The target is a chalcone isomerase family protein from Alteromonas.

Target sequence: MKKRSRITVIGLFFFGFLMNNNAYANKAVVEEHIGGAEVVGEARFEYFFWDVYDVKLYTPNGEYDPNGAFALSLTYLRDFDGRDIAERSVKEMRKQGQNDSAKLDDWLAQMSSIFPDVKEGQTLTGIAHKDSGHARFFLEDKQIGLVEDEEFTQAFFDIWLGEKTSEPKLRKRLLNR

Starting minibinder: QEELSERQQEIVAKFEALLKRYRESTDKEEKEAIDKKMYKFLMDATDGFSEEEIEQLKAALAKLRQQ

A model of the two together, with the target as the first chain:
């Protein structure tokens, strides 16, 4: 009787697909927008007693070019209010030398409008586009915002990837160095 | 006070107050809100701290959390 073997195989395949669903969705979004999705590096950001998020750097070809196309996918390990994400981002930009208060206020307003409250397990993806110098944002596979500002795009992703990042060990791992 | 500065001692005292509220709460939503406050408080209060200052605080706060 061969009928029961088929059911078992189907069941195992179904479980494997579900276990990897978020990873496939995040990679597919990146691939669609930058023409490839090779992981350069990945790391976990920890702060005191909290695991905060896991982060991956994607590029089309596995090489990082700060003037090219790339994506950061942050999978949160705890809940955050979107306003707190935006406020922390502005603080990190300021620490790296951005001193124009009017510009920072405008960027804070845009990020506050774009960034939702996130729950543990959700992924926010930011994509830098070489052609237009803009940042595109996704919650899971849904686009939630677009900032058409080259200076914002550079300042925002430099929070993780800039030489003046507050987290040089995280940067080193993301760049696989 | 050779081990902790006055600023670090103030941080420990404020964190301890938040941790006490967290432990005494029986409401899931309230506990989550207090946890967010504890994280935000430490992140903001330690902005610009050296690695040594962070490690000193970690040791002090670990003792509070073990109680």
């Amino acid at each position: 009787m061969k009928k029961r073997s088929r059911i078992t195989v189907i069941g195992l395949f179904f479980f494997g697909f579900l276990m990897n669903n978020n990873a496939y969705a995040n990679k597919a979004v990146v691939e669609e927008h930058i023409g490839g999705a090779e992981v350069v590096g990945e790391a976990r950001f920890e702060y005191f007693f909290w695991d905060v998020y896991d982060v991956k750097l994607y590029t089309p070809n596995g090489e990082y070019d700060p003037n090219g196309a790339f994506a950061l996918s942050l999978t949160y390990l705890r809940d955050f209010d979107g306003r707190d994400i935006a406020e922390r981002s502005v603080k990190e930009m300021r620490k790296q030398g951005q001193n124009d208060s009017a510009k920072l206020d405008d960027w804070l307003a845009q990020m506050s409008s774009i960034f939702p409250d996130v729950k543990e397990g959700q992924t926010l993806t930011g994509i830098a586009h070489k052609d237009s110098g803009h940042a595109r944002f996704f919650l899971e596979d849904k686009q939630i915002g677009l900032v058409e500002d080259e200076e914002f795009t550079q300042a925002f992703f430099d929070i993780w990837l800039g030489e003046k990042t507050s987290e040089p060990k995280l940067r080193k791992r993301l760049l696989n160095r | 006070q050779e081990e902790l500065s006055e600023r670090q001692q103030e941080i420990v005292a404020k964190f301890e107050a938040l941790l006490k509220r967290y432990r005494e709460s029986t409401d899931k939503e309230e506990k989550e809100a207090i946890d967010k406050k504890m994280y935000k408080f430490l992140m903001d209060a330690t902005d610009g701290f050296s690695e040594e200052e962070i490690e000193q605080l970690k040791a002090a706060l670990a003792k509070l959390r073990q109680q």

All structures and outcomes here are computed, so statements about binding are predictions that no experiment backs.

The first mutant changes the binder's lysine 36 to asparagine and threonine 46 to tyrosine, and it badly underperforms the starting design in silico. Position 36 trades a salt bridge with the target's Asp81 for a hydrogen bond to Arg78. Tyr46 loses threonine's hydrogen bond to the target's Tyr47, and the binder's Ile54 and Leu57 come away from the target's Phe48, perhaps displaced by the larger ring.

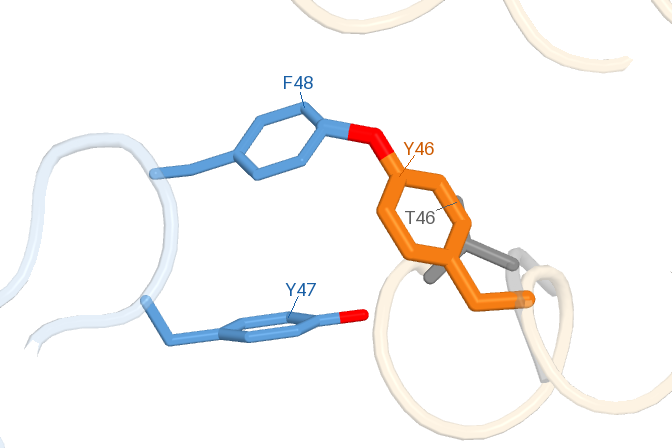
Threonine 46 to tyrosine beside the target's Tyr47 and Phe48, with the old side chain gray, the new one orange and target residues blue. These views use one predicted model apiece and draw its polar contacts as dashes; the text counts only contacts that most of the models share.

Changing lysine 40 to glutamate and leucine 61 to glutamate underperforms in silico. Lys40 forms salt bridges with the target's Asp84 and Glu87, whereas glutamate pairs with Arg88 but puts a negative charge near Asp84. Glu61 brings another charge against the target's greasy Phe48 and Phe49. Either could be costly.

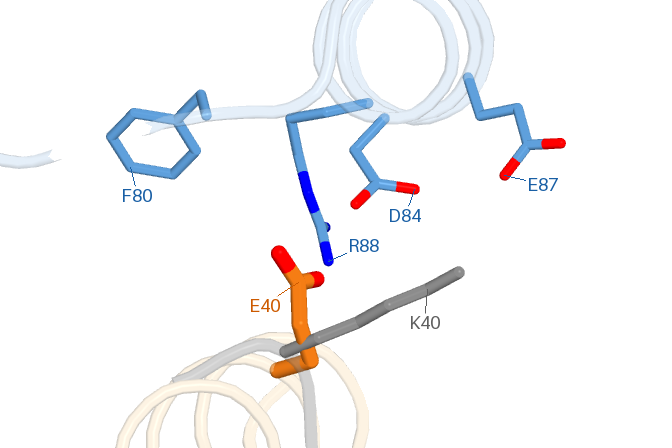
Lysine 40 to glutamate, with the target's Phe80, Asp84, Glu87 and Arg88.

With leucine 42 to glutamate and aspartate 47 to valine, the mutant draws level with the incumbent, still the starting design, and is set aside. Glu42 keeps leucine's contacts with the target's Phe48 and Trp50. Val47 gives up salt bridges to the target's Arg88 and Lys95, escapes the like-charged Glu92 and rests against Lys91. Gains and losses may cancel.

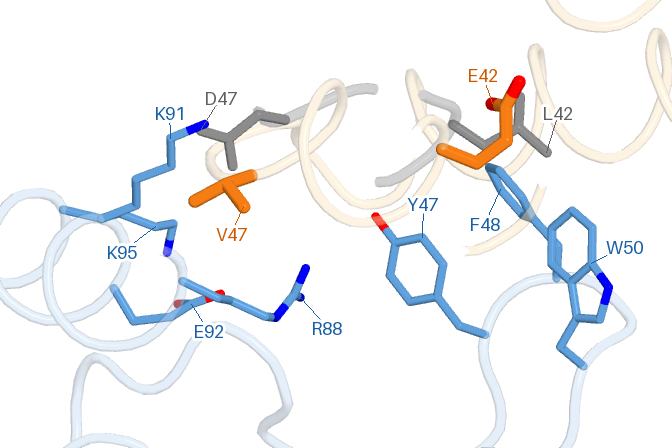
Leucine 42 to glutamate and aspartate 47 to valine, with the target's Phe48, Trp50, Arg88, Lys91, Glu92 and Lys95.

On its own, aspartate 47 to phenylalanine outperforms in silico and becomes the incumbent. This loop residue loses its salt bridges, but the ring lies against the target's Arg88, Lys91, Glu92 and Lys95. Those side chains have hydrocarbon stems beneath their charged tips, which probably make a good seat for a flat, nonpolar group. Removing the repulsion with Glu92 may also help.

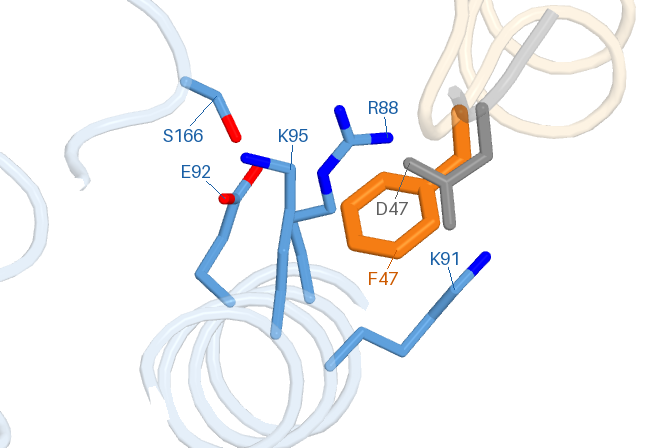
Aspartate 47 to phenylalanine among the target's Arg88, Lys91, Glu92 and Lys95.

Next come methionine 38 to tryptophan and phenylalanine 47 to tryptophan, which together underperform by a wide margin in silico. Position 38 still meets the target's Trp50, and position 47 keeps the same neighbors. The contacts do not explain the drop, though either bulky ring might fit poorly.

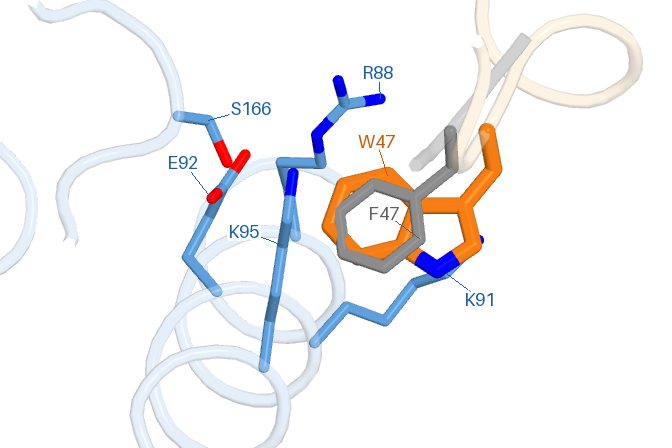
Phenylalanine 47 to tryptophan, with the target's Arg88, Lys91, Glu92 and Lys95.

A mutant carrying tyrosine 39 to phenylalanine and alanine 45 to glutamate outperforms the incumbent in silico, and both replacements are kept. Without the hydroxyl, the ring at 39 stays against the target's Trp50, Val52 and Phe80 while exchanging Tyr47 for Arg78. That largely nonpolar setting plausibly suits phenylalanine. Position 45 has no lasting target contact before or after, but it cannot be denied a share of the gain.

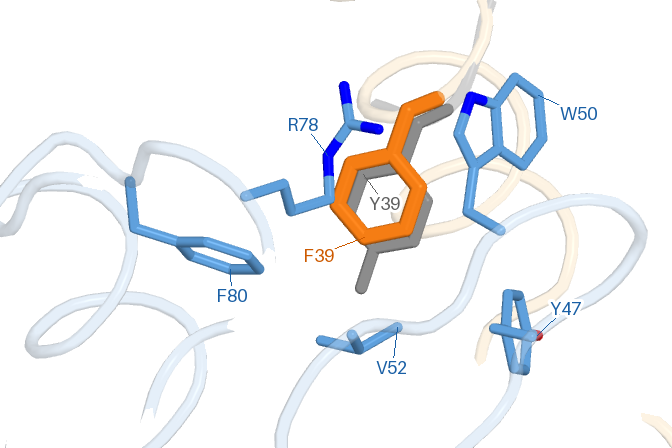
Tyrosine 39 to phenylalanine, with the target's Tyr47, Trp50, Val52, Arg78 and Phe80.

Aspartate 35 to asparagine with aspartate 44 to leucine makes little difference in silico, so the incumbent stays. Asn35 preserves the hydrogen bond to the target's Trp50 but loses the salt bridge to Arg78, suggesting that this charge pair is dispensable. Position 44 only grazes the target's Lys91 either way.

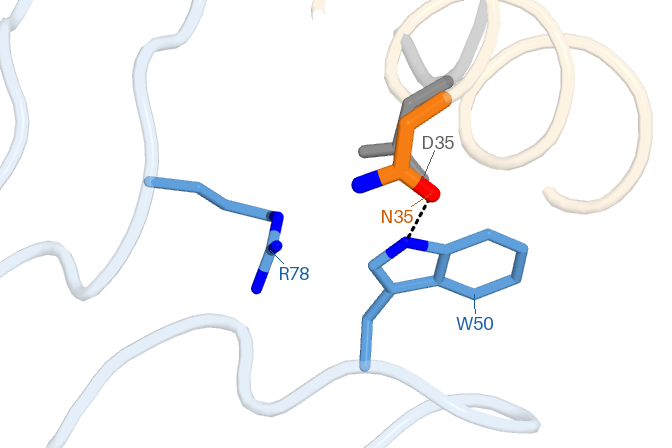
Aspartate 35 to asparagine, near the target's Trp50 and Arg78.

The pairing of aspartate 35 to phenylalanine and arginine 65 to leucine underperforms in silico. Phe35 leans on the target's Trp50 but offers neither the hydrogen bond nor the salt bridge to Arg78. Leu65, like arginine, touches the target's Phe49. Since asparagine was tolerated at 35, the missing hydrogen bond is a reasonable suspect, though Leu65 may contribute.

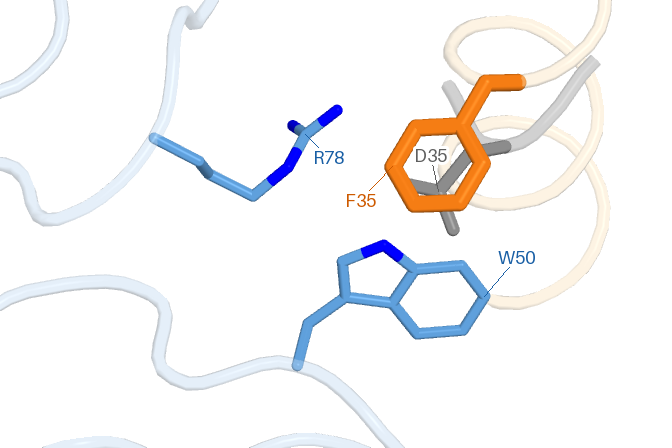
Aspartate 35 to phenylalanine, with the target's Trp50 and Arg78.

When leucine 42 goes to phenylalanine and lysine 58 to valine, the mutant heavily underperforms in silico. Both positions still touch the target's Phe48, and 42 retains Trp50. However, the binder's Thr46 and Ile54 lose Phe48, and its Glu51 loses a salt bridge to the target's Lys169. The altered shapes may disturb how the second and third helices enclose Phe48.

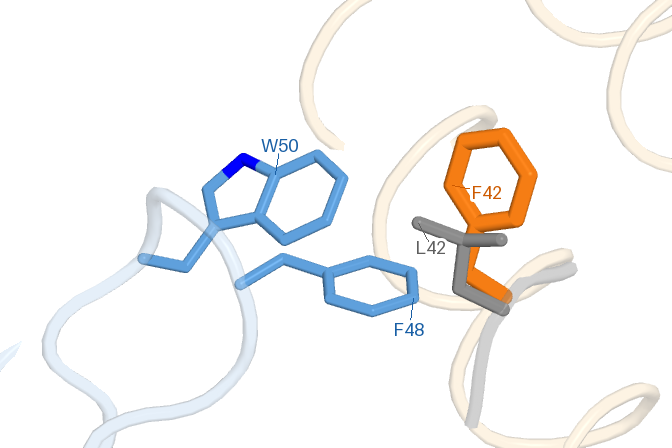
Leucine 42 to phenylalanine, beside the target's Phe48 and Trp50.

Methionine 43 to leucine ties with the incumbent in silico and is not adopted. Leucine keeps the contact with the target's Tyr47 and the backbone hydrogen bond to Arg88, and adds side-chain contact with Phe80 and Arg88. Either medium-sized nonpolar residue seems to serve.

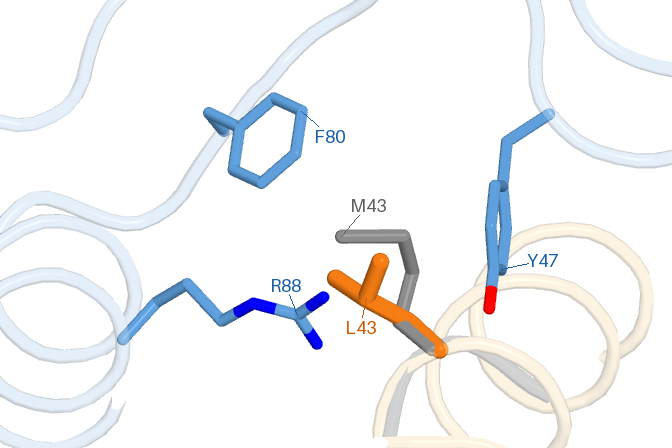
Methionine 43 to leucine, with the target's Tyr47, Phe80 and Arg88.

Combining phenylalanine 15 to tyrosine with isoleucine 54 to lysine outperforms in silico, giving a new incumbent. Tyr15 merely brushes the target's Phe49 and Trp50, where phenylalanine sat more firmly. Lys54 keeps isoleucine's contact with the target's Phe48, adds Tyr47 and forms a salt bridge with Glu167, so both its stem and its tip find partners. The binder's Lys58 also gains a hydrogen bond to the Phe48 backbone, although its Glu51 leaves the target's Lys169 and sits near the like-charged Glu167.

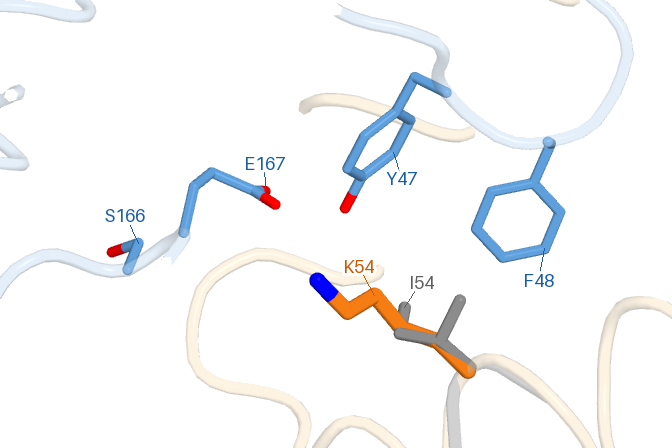
Isoleucine 54 to lysine, with the target's Tyr47, Phe48 and Glu167.

Threonine 46 to glutamate plus leucine 61 to phenylalanine severely underperforms in silico. Glu46 keeps the hydrogen bond to the target's Tyr47 and adds a salt bridge to Arg88, while Phe61 retains Phe48 and Phe49. Yet the binder's Lys54 comes off both Tyr47 and Phe48, and its Lys58 loses the backbone hydrogen bond. Larger side chains here may crowd out their neighbors.

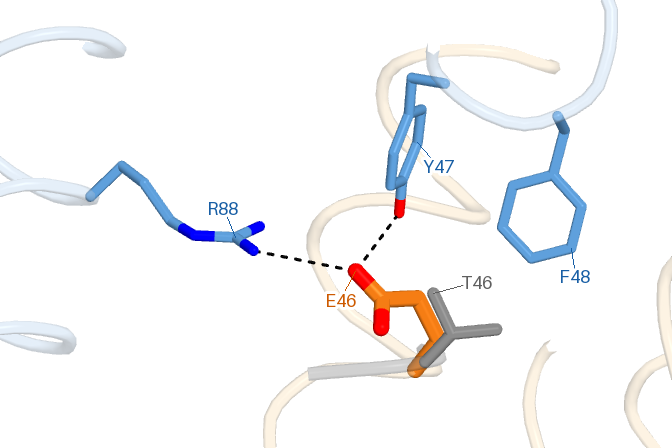
Threonine 46 to glutamate, with the target's Tyr47, Phe48 and Arg88.

Reverting tyrosine 15 to phenylalanine performs on a par with the incumbent in silico, so tyrosine remains. Phenylalanine sits more closely against the target's Trp50, to no evident benefit. This points to Lys54 as the main source of the earlier gain.

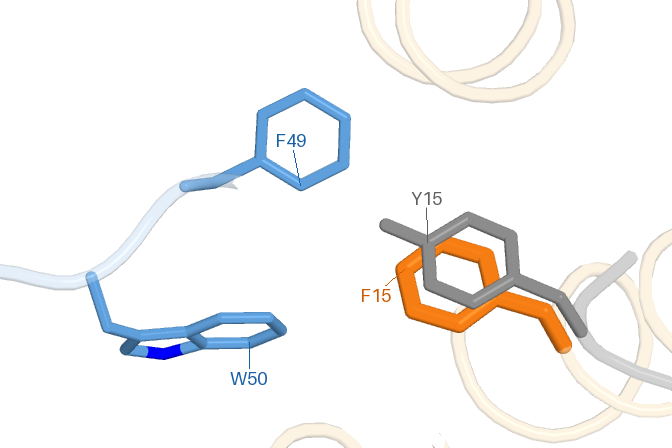
Tyrosine 15 to phenylalanine, near the target's Phe49 and Trp50.

The single replacement leucine 57 to phenylalanine underperforms in silico. Both side chains contact the target's Phe48, so the contacts give no clear reason. A rigid ring may fit this spot on the third helix less well than leucine.

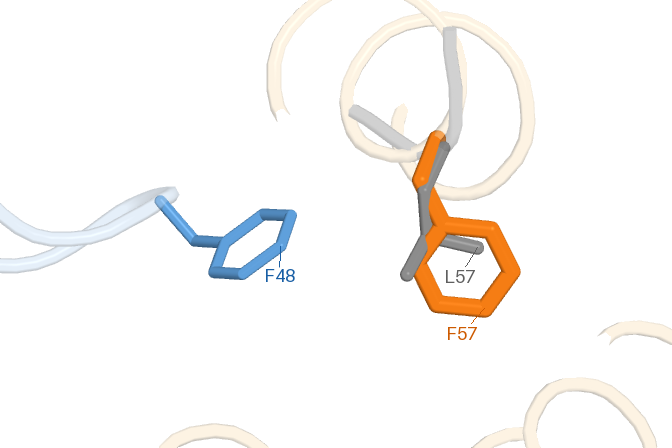
Leucine 57 to phenylalanine, beside the target's Phe48.

Taken together, lysine 36 to glutamate and lysine 54 to proline underperform sharply in silico. Position 36 switches its salt bridge from the target's Asp81 to Arg78. Pro54 loses the target's Tyr47 and Glu167 and scarcely reaches Phe48, and the binder's Lys58 loses its hydrogen bond. Proline also lacks the backbone NH that helices rely on, making it the likelier cause.

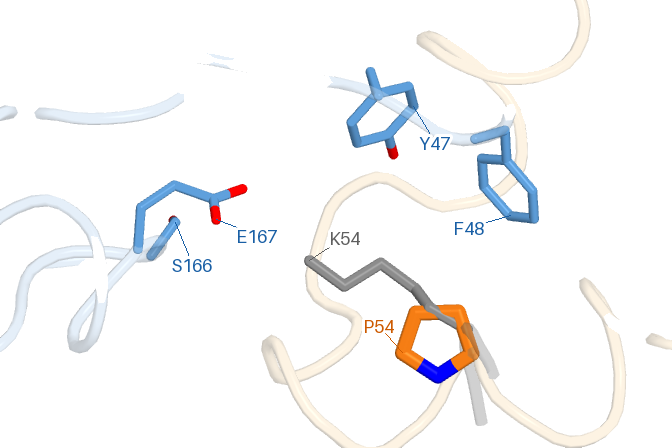
Lysine 54 to proline, with the target's Tyr47, Phe48 and Glu167.

The mutant with phenylalanine 39 to glycine and phenylalanine 47 to methionine underperforms in silico. Having no side chain, Gly39 abandons the target's Val52, Arg78 and Phe80 and hardly meets Trp50. Met47 keeps the target's Lys91, Glu92 and Lys95 but misses Arg88. Both replacements probably leave less surface buried.

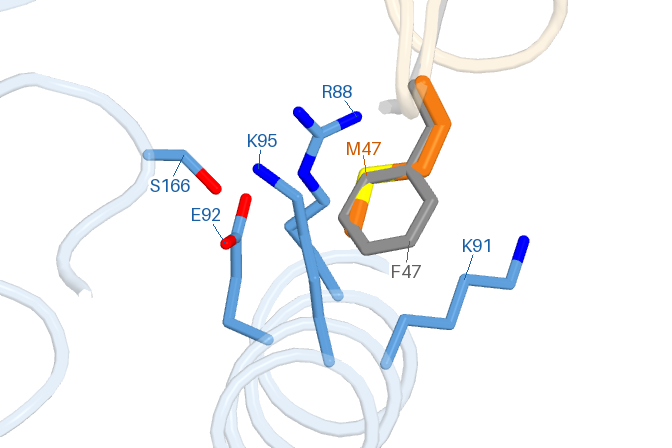
Phenylalanine 47 to methionine, with the target's Arg88, Lys91, Glu92 and Lys95.

Switching aspartate 44 to methionine and leucine 61 to asparagine underperforms by a long way in silico. Position 44 remains at the fringe, near the target's Lys91. The polar Asn61 keeps the target's Phe49 but loses Phe48, and the binder's Lys58 again drops its backbone hydrogen bond. A looser hold on Phe48 is the more plausible explanation.

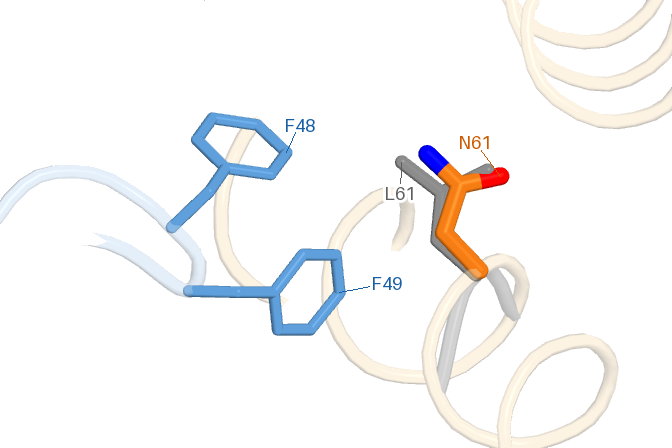
Leucine 61 to asparagine by the target's Phe48 and Phe49, with the old binder laid onto the new pose.

Tyrosine 15 to tryptophan with lysine 36 to isoleucine roughly matches the incumbent in silico and is not carried forward. Trp15 makes fuller contact with the target's Phe49 and Trp50. Ile36 loses the salt bridge to the target's Asp81, but the binder's Lys40 picks one up there, perhaps compensating.

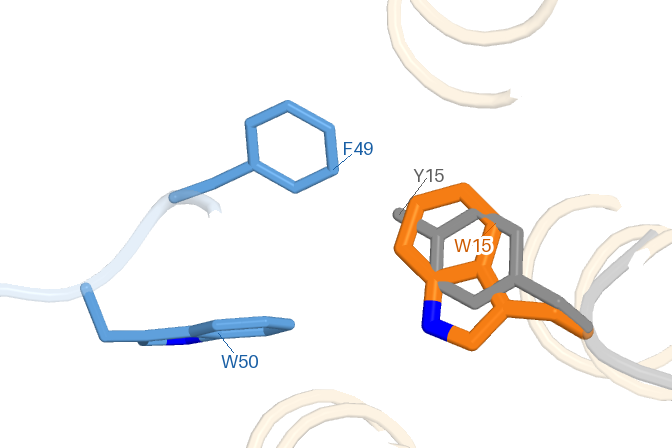
Tyrosine 15 to tryptophan, with the target's Phe49 and Trp50.

The best design overall carries phenylalanine 15 to tyrosine, tyrosine 39 to phenylalanine, alanine 45 to glutamate, aspartate 47 to phenylalanine and isoleucine 54 to lysine. It far outperforms the start in silico, with a confidently predicted interface.

Final sequence: QEELSERQQEIVAKYEALLKRYRESTDKEEKEAIDKKMFKFLMDETFGFSEEEKEQLKAALAKLRQQ

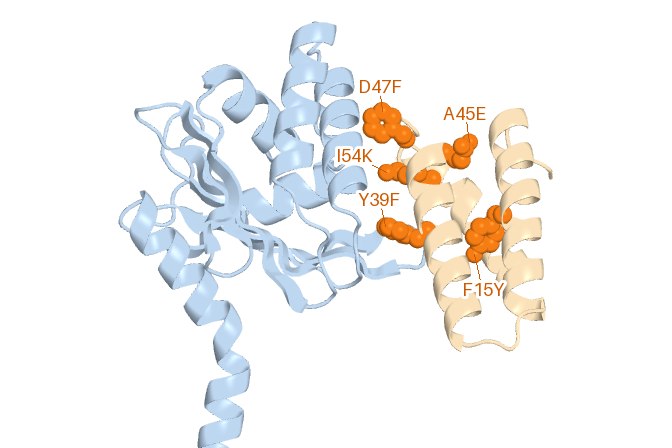
The whole final complex, with the target pale blue, the binder pale orange and side chains that differ from the start as orange spheres.

The predictions favor a binder that closely surrounds the target's aromatic run from Tyr47 to Trp50. On the binder, that means Thr46 hydrogen bonding to Tyr47, leucines at 42, 57 and 61 around Phe48, and medium-sized nonpolar residues at 38 and 43. Phenylalanine suits position 39, by the target's Trp50, Val52 and Phe80, and position 47, against the charged helix from Arg88 to Lys95. Lysines at 40 and 54 complement the target's Asp84 and Glu167, Lys58 reaches the Phe48 backbone, and position 35 appears to want a hydrogen-bond acceptor for Trp50. Binder position 15 accepts any of the aromatics tried.

The predictions disfavor extra bulk around the target's Phe48, and on the binder, polar residues at 61, proline at 54, glycine at 39 and tryptophan at 38 or 47. Most of these warnings come from paired replacements, so the blame on any one residue is tentative.